Biochemist: The target is the probable GTP-binding protein EngB from Thermoanaerobacter pseudethanolicus: MKIKTVEFARSAFNEEQYPKDNLPQIVIVGRSNVGKSTLINTVLNRKNLAKTSSRPGKTRGINFYLINNKFYLVDLPGYGYAKVSKEMKKQWAHNIETFLNTSQNLRHGLFLIDIRRNPTEDDFLMINWFKHKNLPFTVVLTKADKVNKSESRKAVEDICKIFKINREEVIIFSALEKMGVSQVLSIFEKYA

The starting nanobody, numbered sequentially along its chain, is: ELQLVESGGGLVQAGGSLTVSCAASGFTFSEYYMGWSRQAPGKERELVAYINMDGYALYEDTVKGRFTISRDNAKNTLYLQMNSLKPEDTAMYYCARLDFFELFSKYWGQGTQVTVSG

The two are predicted to dock like this:
């Protein structure tokens, strides 16, 4: 897919603020600091569209990016910050669950996991939610420039075995090396 | 009525071994991803060992080679065998069901304390 136009449409903090059109939606999900903002900016060929979060304890909205006036890339708030209260985790969970249960145009999920790390509890919860709802998803192993070929193969094998998914459902990604960009764009082409 | 009840914690000397277990009820245990989390005083809760429905396991680097997670689906029981224990392994250990998001809050149980001296 060629990215012709990219537009930040809105931040939503509740259901009333969600887009009211029927355009397809592809969500991006991941732990804070997994490289989600960097992936968004790299794939969309923009420098400051999605901002890197470095402030623990702050509630973030769900960000909707309108792509080619045809679909939304939906940036869900990062999870797993160490310095958040139990109440903030519950609020995060409620906001994400509300979006996922009320969206009727959600077509795919991109789950970002740092290739050097094992999945977190929240990664398991989110991926298994998608499996339960029969919503297709792709695991994107980020920061692939930080590992060698043998480590990369092992990480893909572990992800495929632990989540019981096929190799085609895994993308190896590096913003630094522009690795995996065309594969992410192919997901947009297929599901948008 | 989902319940996860941890047991088997205790005091052990550095270099020693201990097995903690988790009795699960209120759900079809064999159909869920499971894991062990731990929380040391003043530290964040961290997931240290993970196991899928078929028994495939992953470990955090800090415990890899020393800890073994396993499951007995017939007994609805999850195990963590901990060998070559170190003082930094001292923590409250929690059984975790790694599945549906709504159940995240069910991990408010008591856990089982593991204390490594020496």
């Amino acid at each position: 897919m060629k990215i012709k136009t990219v537009e930040f449409a809105r931040s939503a903090f509740n259901e009333e603020q969600y887009p009211k059109d029927n355009l397809p939606q592809i969500v991006i999900v991941g732990r804070s600091n997994v490289g989600k903002s960097t992936l968004i900016n790299t794939v969309l060929n923009r420098k400051n569209l999605a901002k890197t979060s470095s402030r623990p304890g702050k509630t973030r909205g769900i960000n909707f990016y309108l792509i080619n006036n045809k679909f939304y890339l939906v940036d869900l708030p990062g999870y797993g910050y160490a310095k958040v209260s139990k109440e903030m985790k519950k609020q995060w969970a409620h906001n994400i669950e509300t979006f996922l249960n009320t969206s009727q145009n959600l077509r795919h999920g991109l789950f970002l996991i740092d290739i050097r790390r094992n999945p977190t509890e929240d990664d398991f919860l989110m991926i298994n939610w998608f499996k339960h709802k029969n919503l297709p998803f792709t695991v994107v192993l980020t920061k692939a420039d930080k590992v060698n070929k043998s480590e990369s193969r092992k990480a893909v094998e572990d992800i495929c075995k632990i989540f019981k998914i096929n190799r085609e459902e895994v993308i190896i990604f590096s913003a630094l090396e522009k690795m995996g960009v065309s594969q992410v764009l192919s997901i947009f082409e297929k599901y948008a | 009525e989902l319940q996860l009840v941890e047991s088997g914690g205790g005091l052990v000397q550095a270099g020693g071994s201990l097995t903690v277990s988790c009795a699960a009820s209120g759900f079809t245990f064999s159909e869920y991803y499971m894991g062990w989390s731990r929380q040391a005083p003043g530290k964040e809760r961290e997931l240290v060992a993970y196991i899928n429905m078929d028994g495939y396991a992953l470990y955090e680097d800090t415990v890899k080679g020393r800890f073994t997670i396993s499951r007995d689906n017939a007994k609805n029981t999850l195990y963590l065998q901990m060998n070559s224990l170190k003082p930094e392994d001292t923590a409250m250990y929690y059984c975790a069901r790694l599945d549906f998001f709504e159940l995240f809050s069910k991990y408010w149980g008591q856990g089982t304390q593991v204390t490594v001296s020496g």

Structural biologist: Every structure and binding outcome here is computed, and none is measured.

Biochemist: What happens with asparagine in place of Asp99 and leucine in place of Phe101, in the binder's CDR3?

Structural biologist: Predicted affinity is lower. Asp99 only grazes target Leu125 and Asn128, and Phe101 target Trp129, yet the variant has no reliable pose. This trial cannot separate the two replacements.

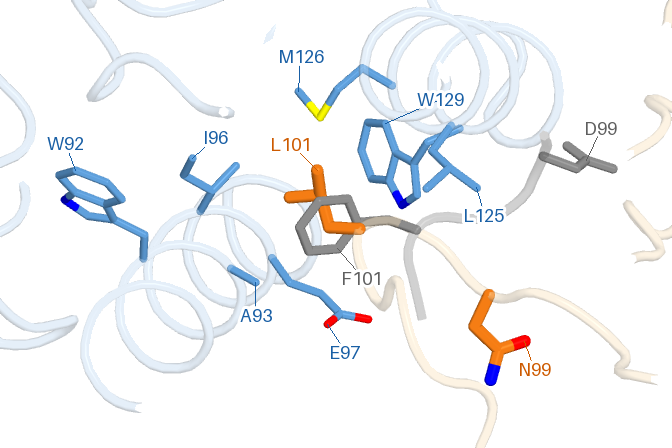
Asparagine in place of Asp99 and leucine in place of Phe101, with old side chains gray, new ones orange and target residues, including Leu125 and Trp129, blue. Dashes in these pictures mark polar contacts in a single prediction; the text goes by what most predictions agree on, which may be fewer bonds.

Biochemist: And serine in place of Asp99, alone?

Structural biologist: Computed binding goes down, and the binder cannot be placed confidently. The aspartate's sparse contacts don't explain why.

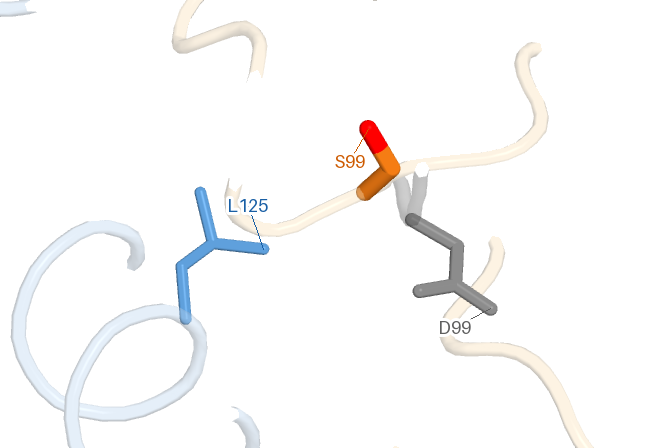
Serine in place of Asp99 near target Leu125, with the old binder overlaid on the new pose.

Biochemist: What about arginine in place of Lys106, also in CDR3?

Structural biologist: That gives a predicted gain and becomes the baseline. The lysine has no lasting target contact, whereas arginine forms salt bridges with target Glu121 and Asp122 and rests against Glu121 and Leu125. Its broad guanidinium group probably spans the neighbouring helical acids better than lysine's single amine.

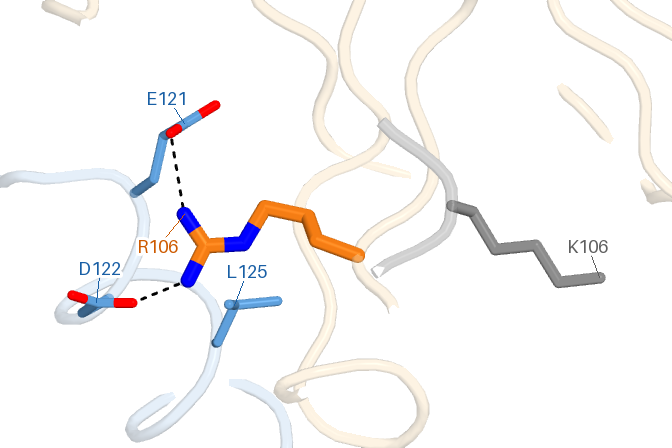
Arginine in place of Lys106, with target Glu121, Asp122 and Leu125.

Biochemist: How does tryptophan in place of Tyr56 fare in CDR2?

Structural biologist: The modelled interaction gets much weaker. Tyr56 hydrogen-bonds to target Asp158 and lies against Asp158, Lys161 and Ile162, while tryptophan yields no trustworthy pose. The bulkier ring, lacking a hydroxyl, may be unable to reproduce that fit.

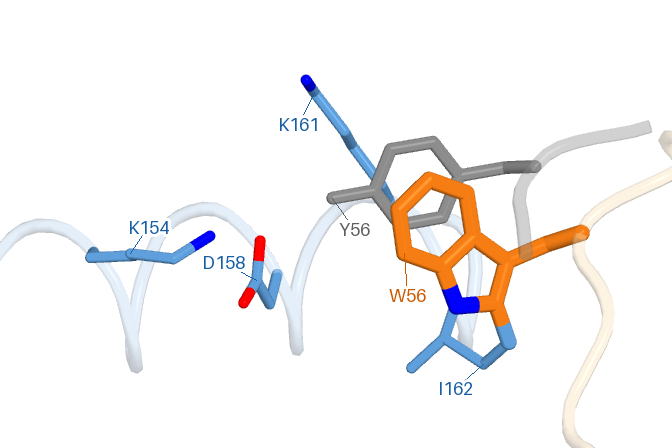
Tryptophan in place of Tyr56, with target Asp158, Lys161 and Ile162.

Biochemist: And asparagine in place of Tyr59, further along CDR2?

Structural biologist: The modelled interface deteriorates. The backbone hydrogen bond to target Asn118 survives, but binder Arg106 loses its salt bridge to target Glu121, and binder Lys64 approaches the like-charged target Lys154. The effect therefore seems indirect.

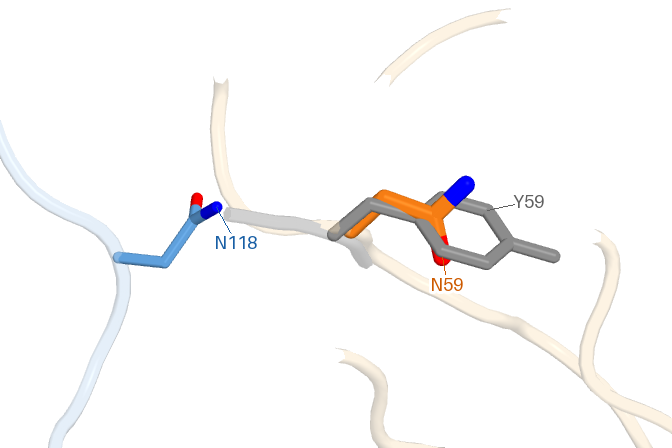
Asparagine in place of Tyr59, with target Asn118.

Biochemist: In CDR1, what does phenylalanine in place of Tyr33 do?

Structural biologist: Predicted affinity is about the same. Both rings touch target Phe124 and Phe163, with phenylalanine trading Asn128 for Ile162, so the hydroxyl looks dispensable. The baseline keeps tyrosine.

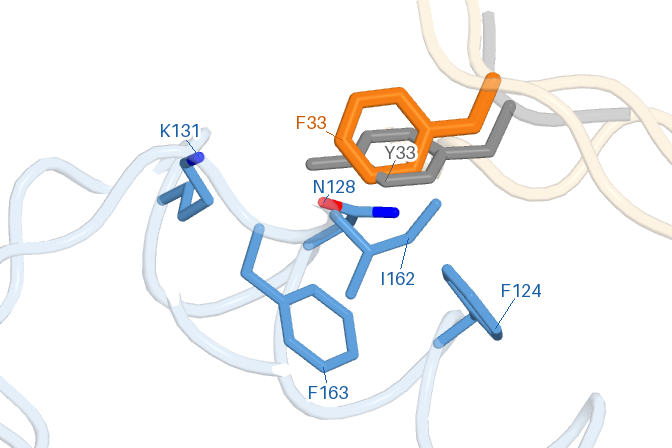
Phenylalanine in place of Tyr33, with target Phe124, Ile162 and Phe163.

Biochemist: What about phenylalanine in place of the binder's Asp99?

Structural biologist: It brings a large predicted loss, with no dependable pose. Asparagine, serine and phenylalanine all remove a negative charge, so the carboxylate may matter, perhaps by shaping CDR3.

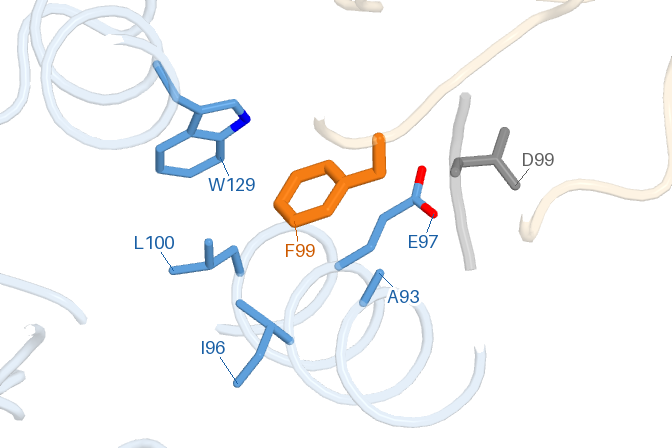
Phenylalanine in place of Asp99, with target Ile96, Glu97 and Trp129 and the old binder overlaid on the new pose.

Biochemist: Suppose the binder has aspartate in place of Met53 and tyrosine in place of Phe100?

Structural biologist: Computed binding goes up, and both join the baseline. In CDR2, methionine only brushes target Lys164, whereas aspartate forms a salt bridge with it. In CDR3, phenylalanine contacts target Leu100, Leu125, Met126 and Trp129, while tyrosine sits against Asn128 and Trp129 and hydrogen-bonds to the latter. Either new polar contact could contribute.

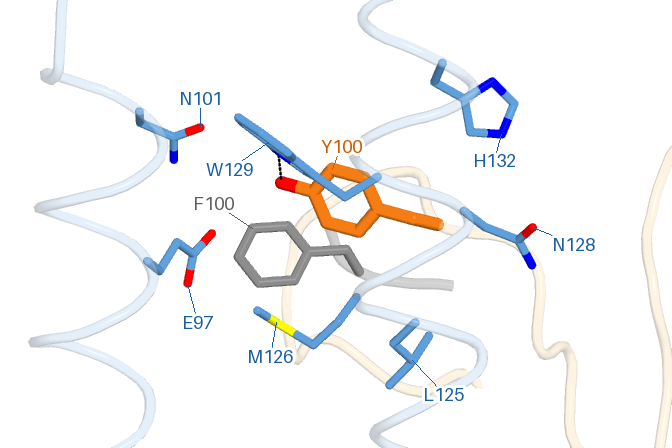
Tyrosine in place of Phe100, with target Leu125, Asn128 and Trp129.

Biochemist: Next, glutamate in place of Asn52 and valine in place of Tyr100?

Structural biologist: Predicted affinity is far lower, and no convincing pose emerges. In the baseline, CDR2's Asn52 hydrogen-bonds to the target backbone at Lys161 and Ile162, and Tyr100 to target Trp129. Glutamate lacks the amide donor and valine the ring and hydroxyl, so either could be responsible.

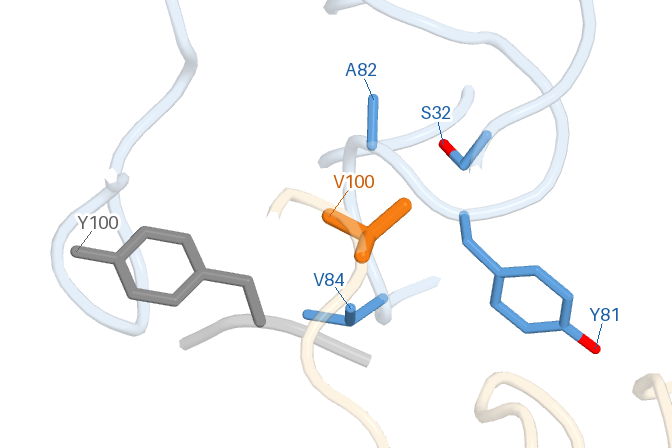
Valine in place of Tyr100, with target Tyr81, Ala82 and Val84 and the old binder overlaid on the new pose.

Biochemist: And aspartate in place of Tyr100?

Structural biologist: Computed binding holds level, so the baseline stands. Aspartate keeps the contact with target Asn128 but gives up Trp129. Binder Phe101 picks up target His132, which may compensate.

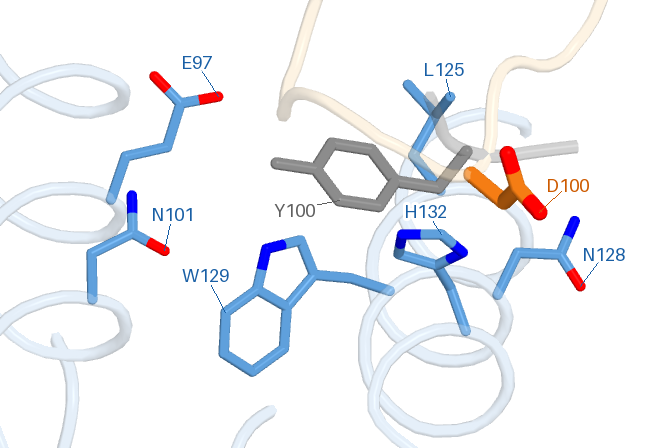
Aspartate in place of Tyr100, with target Asn128, Trp129 and His132.

Biochemist: What follows from leucine in place of Tyr50 in CDR2 and lysine in place of Glu102 in CDR3?

Structural biologist: There is no clear predicted gain or loss, and neither is kept. Leucine retains target Phe124 and adds Ile162, but loses Asn118 and the hydrogen bond to Pro119's backbone, and the pose shifts. Binder position 102 hardly reaches target Glu97 with either charge, which may explain its apparent tolerance.

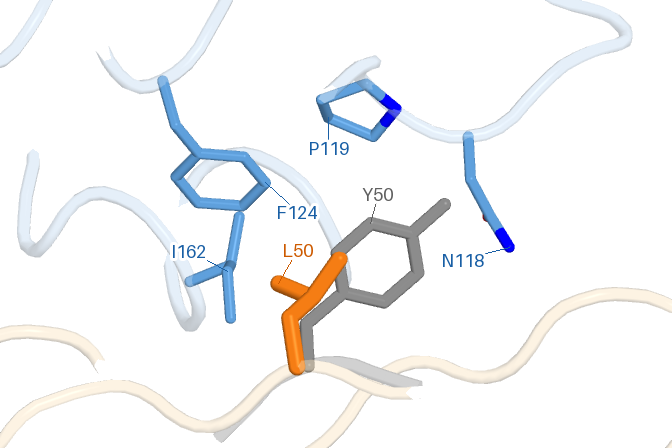
Leucine in place of Tyr50, with target Asn118, Pro119, Phe124 and Ile162.

Biochemist: How about valine in place of Tyr33 with methionine in place of Tyr100?

Structural biologist: The modelled interaction is about as strong, and the baseline stays. Both tyrosines' hydrogen bonds vanish, with valine merely skimming target Phe124, and methionine Leu125 and Asn128. New contacts, including a hydrogen bond from binder Tyr56 to target Lys154, may offset that.

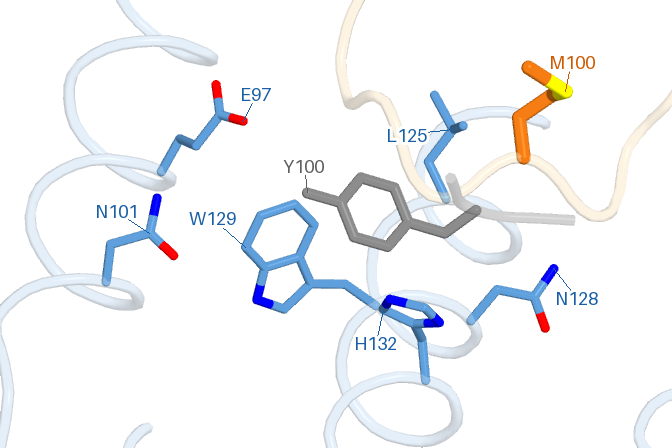
Methionine in place of Tyr100, with target Leu125, Asn128 and Trp129.

Biochemist: What does alanine in place of Asn52 do?

Structural biologist: Computed binding goes down sharply, leaving no reliable pose. A methyl group cannot hydrogen-bond to the target backbone at Lys161 and Ile162. This single replacement suggests the amide is an anchor, consistent with the glutamate trial.

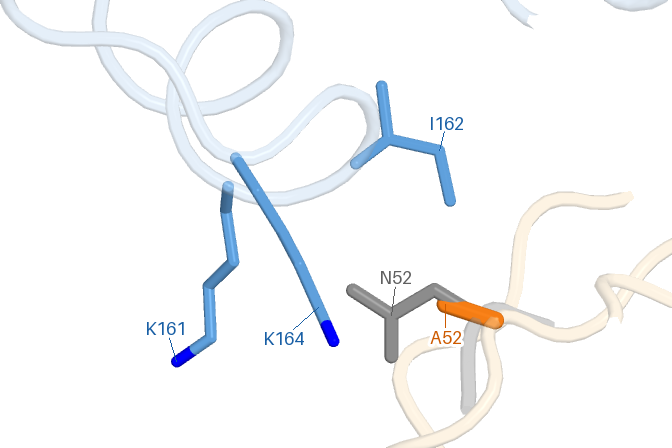
Alanine in place of Asn52, with target Lys161, Ile162 and Lys164.

Biochemist: And tyrosine in place of Phe104, in CDR3?

Structural biologist: Predicted affinity is essentially unchanged, and phenylalanine stays. The ring leaves target Ala93, Ile96 and Met126 for Lys89 and Lys90, while binder framework residues Glu44 and Arg45 meet target Tyr81. The hydroxyl may favor more polar surroundings, in a roughly even exchange.

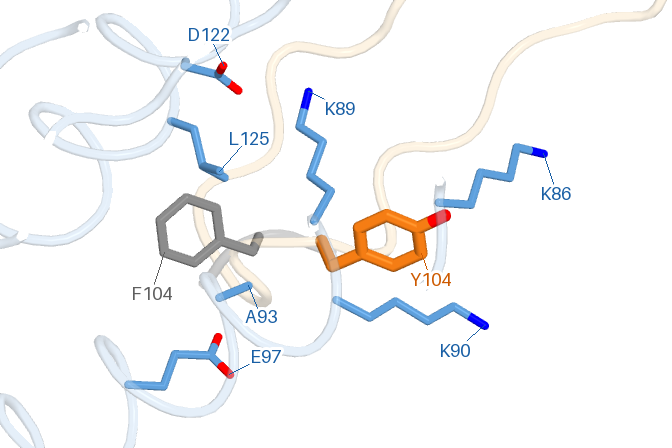
Tyrosine in place of Phe104, with target Lys89, Lys90 and Ala93.

Biochemist: What about leucine in place of Tyr100?

Structural biologist: The modelled interaction gets weaker. Leucine loses the packing and hydrogen bond with target Trp129 and scarcely meets Leu125 and Asn128. Since aspartate also gives up Trp129 without penalty, that loss alone is no explanation.

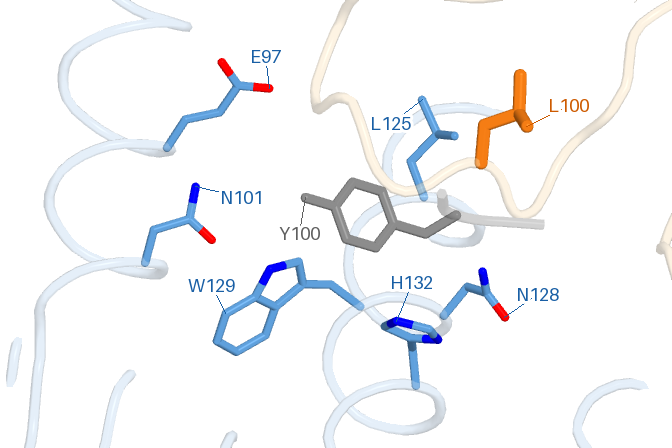
Leucine in place of Tyr100, with target Leu125, Asn128 and Trp129.

Biochemist: And serine in place of both Tyr56 and Glu102 in the binder?

Structural biologist: The modelled interface deteriorates greatly. Ser102 gains a hydrogen bond to target Glu97, but Ser56 loses target Asp158 and only brushes Lys161 and Ile162. Given the tryptophan trial, losing tyrosine's fit is a plausible cause, though this pair doesn't isolate it.

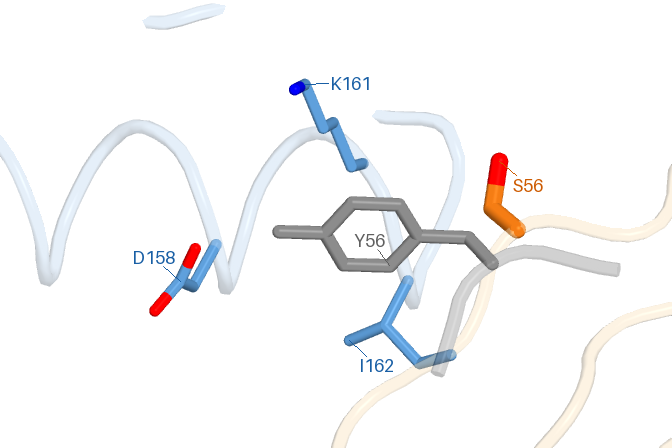
Serine in place of Tyr56, with target Asp158, Lys161 and Ile162.

Biochemist: What happens with tyrosine in place of Leu98, in CDR3?

Structural biologist: Predicted affinity is much higher, making this the baseline. Leucine touches target Glu121 and Phe124. Tyrosine keeps both, adds Leu125 and hydrogen-bonds to Glu121. It seems to suit this mixed helical surface, offering a ring to the hydrophobic side chains and a hydroxyl to the acid.

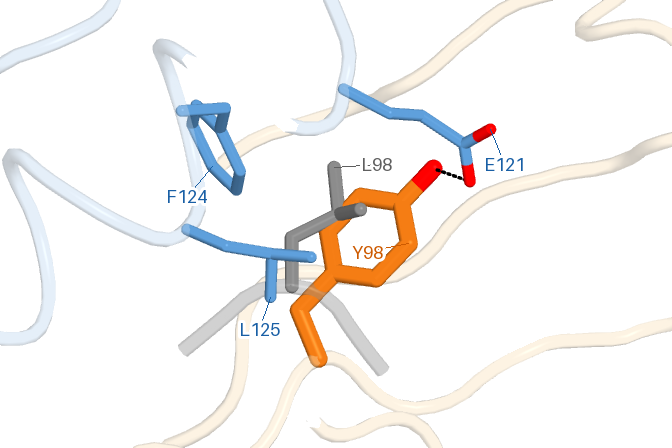
Tyrosine in place of Leu98, with target Glu121, Phe124 and Leu125.

Biochemist: And glutamate in place of Tyr100 with threonine in place of Phe101?

Structural biologist: The result is a predicted loss. Tyr100 now rests on target His132, and Phe101 grazes target Glu97 and Trp129. Both new residues contact His132, but binder Tyr98 loses target Phe124, and binder Phe104 loses target Tyr79 and Asp122. The pair may unsettle the rest of CDR3.

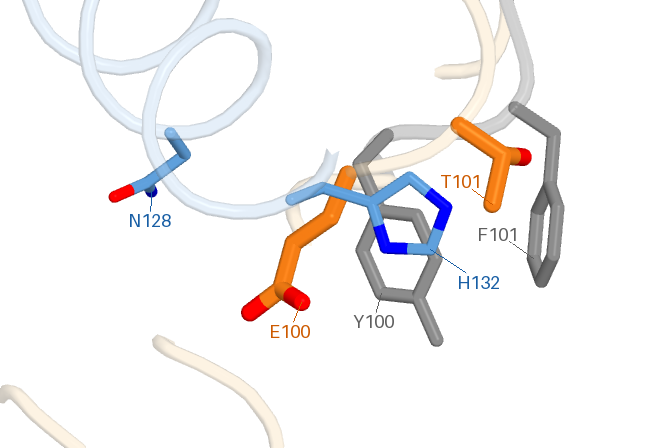
Glutamate in place of Tyr100 and threonine in place of Phe101, with target Asn128 and His132.

Biochemist: Which design ranks highest overall?

Structural biologist: The one carrying Asp53, Tyr98, Tyr100 and Arg106, with a confidently modelled interface and a large predicted gain over the start: ELQLVESGGGLVQAGGSLTVSCAASGFTFSEYYMGWSRQAPGKERELVAYINDDGYALYEDTVKGRFTISRDNAKNTLYLQMNSLKPEDTAMYYCARYDYFELFSRYWGQGTQVTVSG

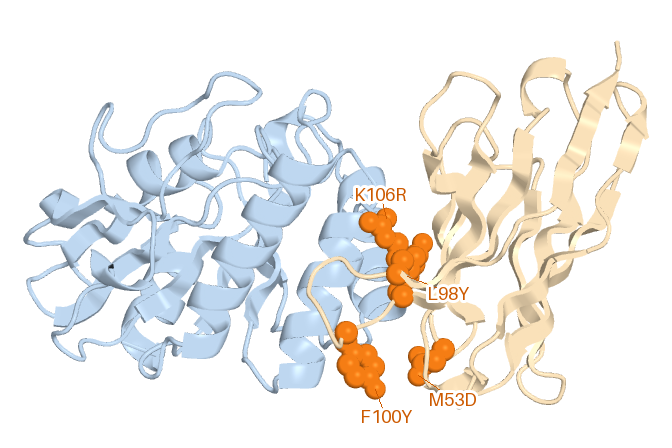
The final complex, with the target pale blue, the binder pale orange and side chains that differ from the start as orange spheres.

Biochemist: So what does this target want from a binder?

Structural biologist: The predictions favor tyrosine at binder position 98 and arginine at 106, combining packing with polar bonds along the target helix from Glu121 to Leu125. Binder Leu103 and Phe104 cover adjoining hydrophobic surface. In CDR2, they favor Asn52's amide against the target backbone, Tyr56 against target Asp158, and acids at 53 and 54 beside target Lys164, although Asp53's benefit is never separated from Tyr100's.

Binder positions 33, 50 and 102 tolerate some change, and 100 accepts aspartate but fares worse with leucine. The predictions argue against replacing Asn52, Tyr56, Tyr59 or Asp99, even though the last two show little side-chain contact with the target.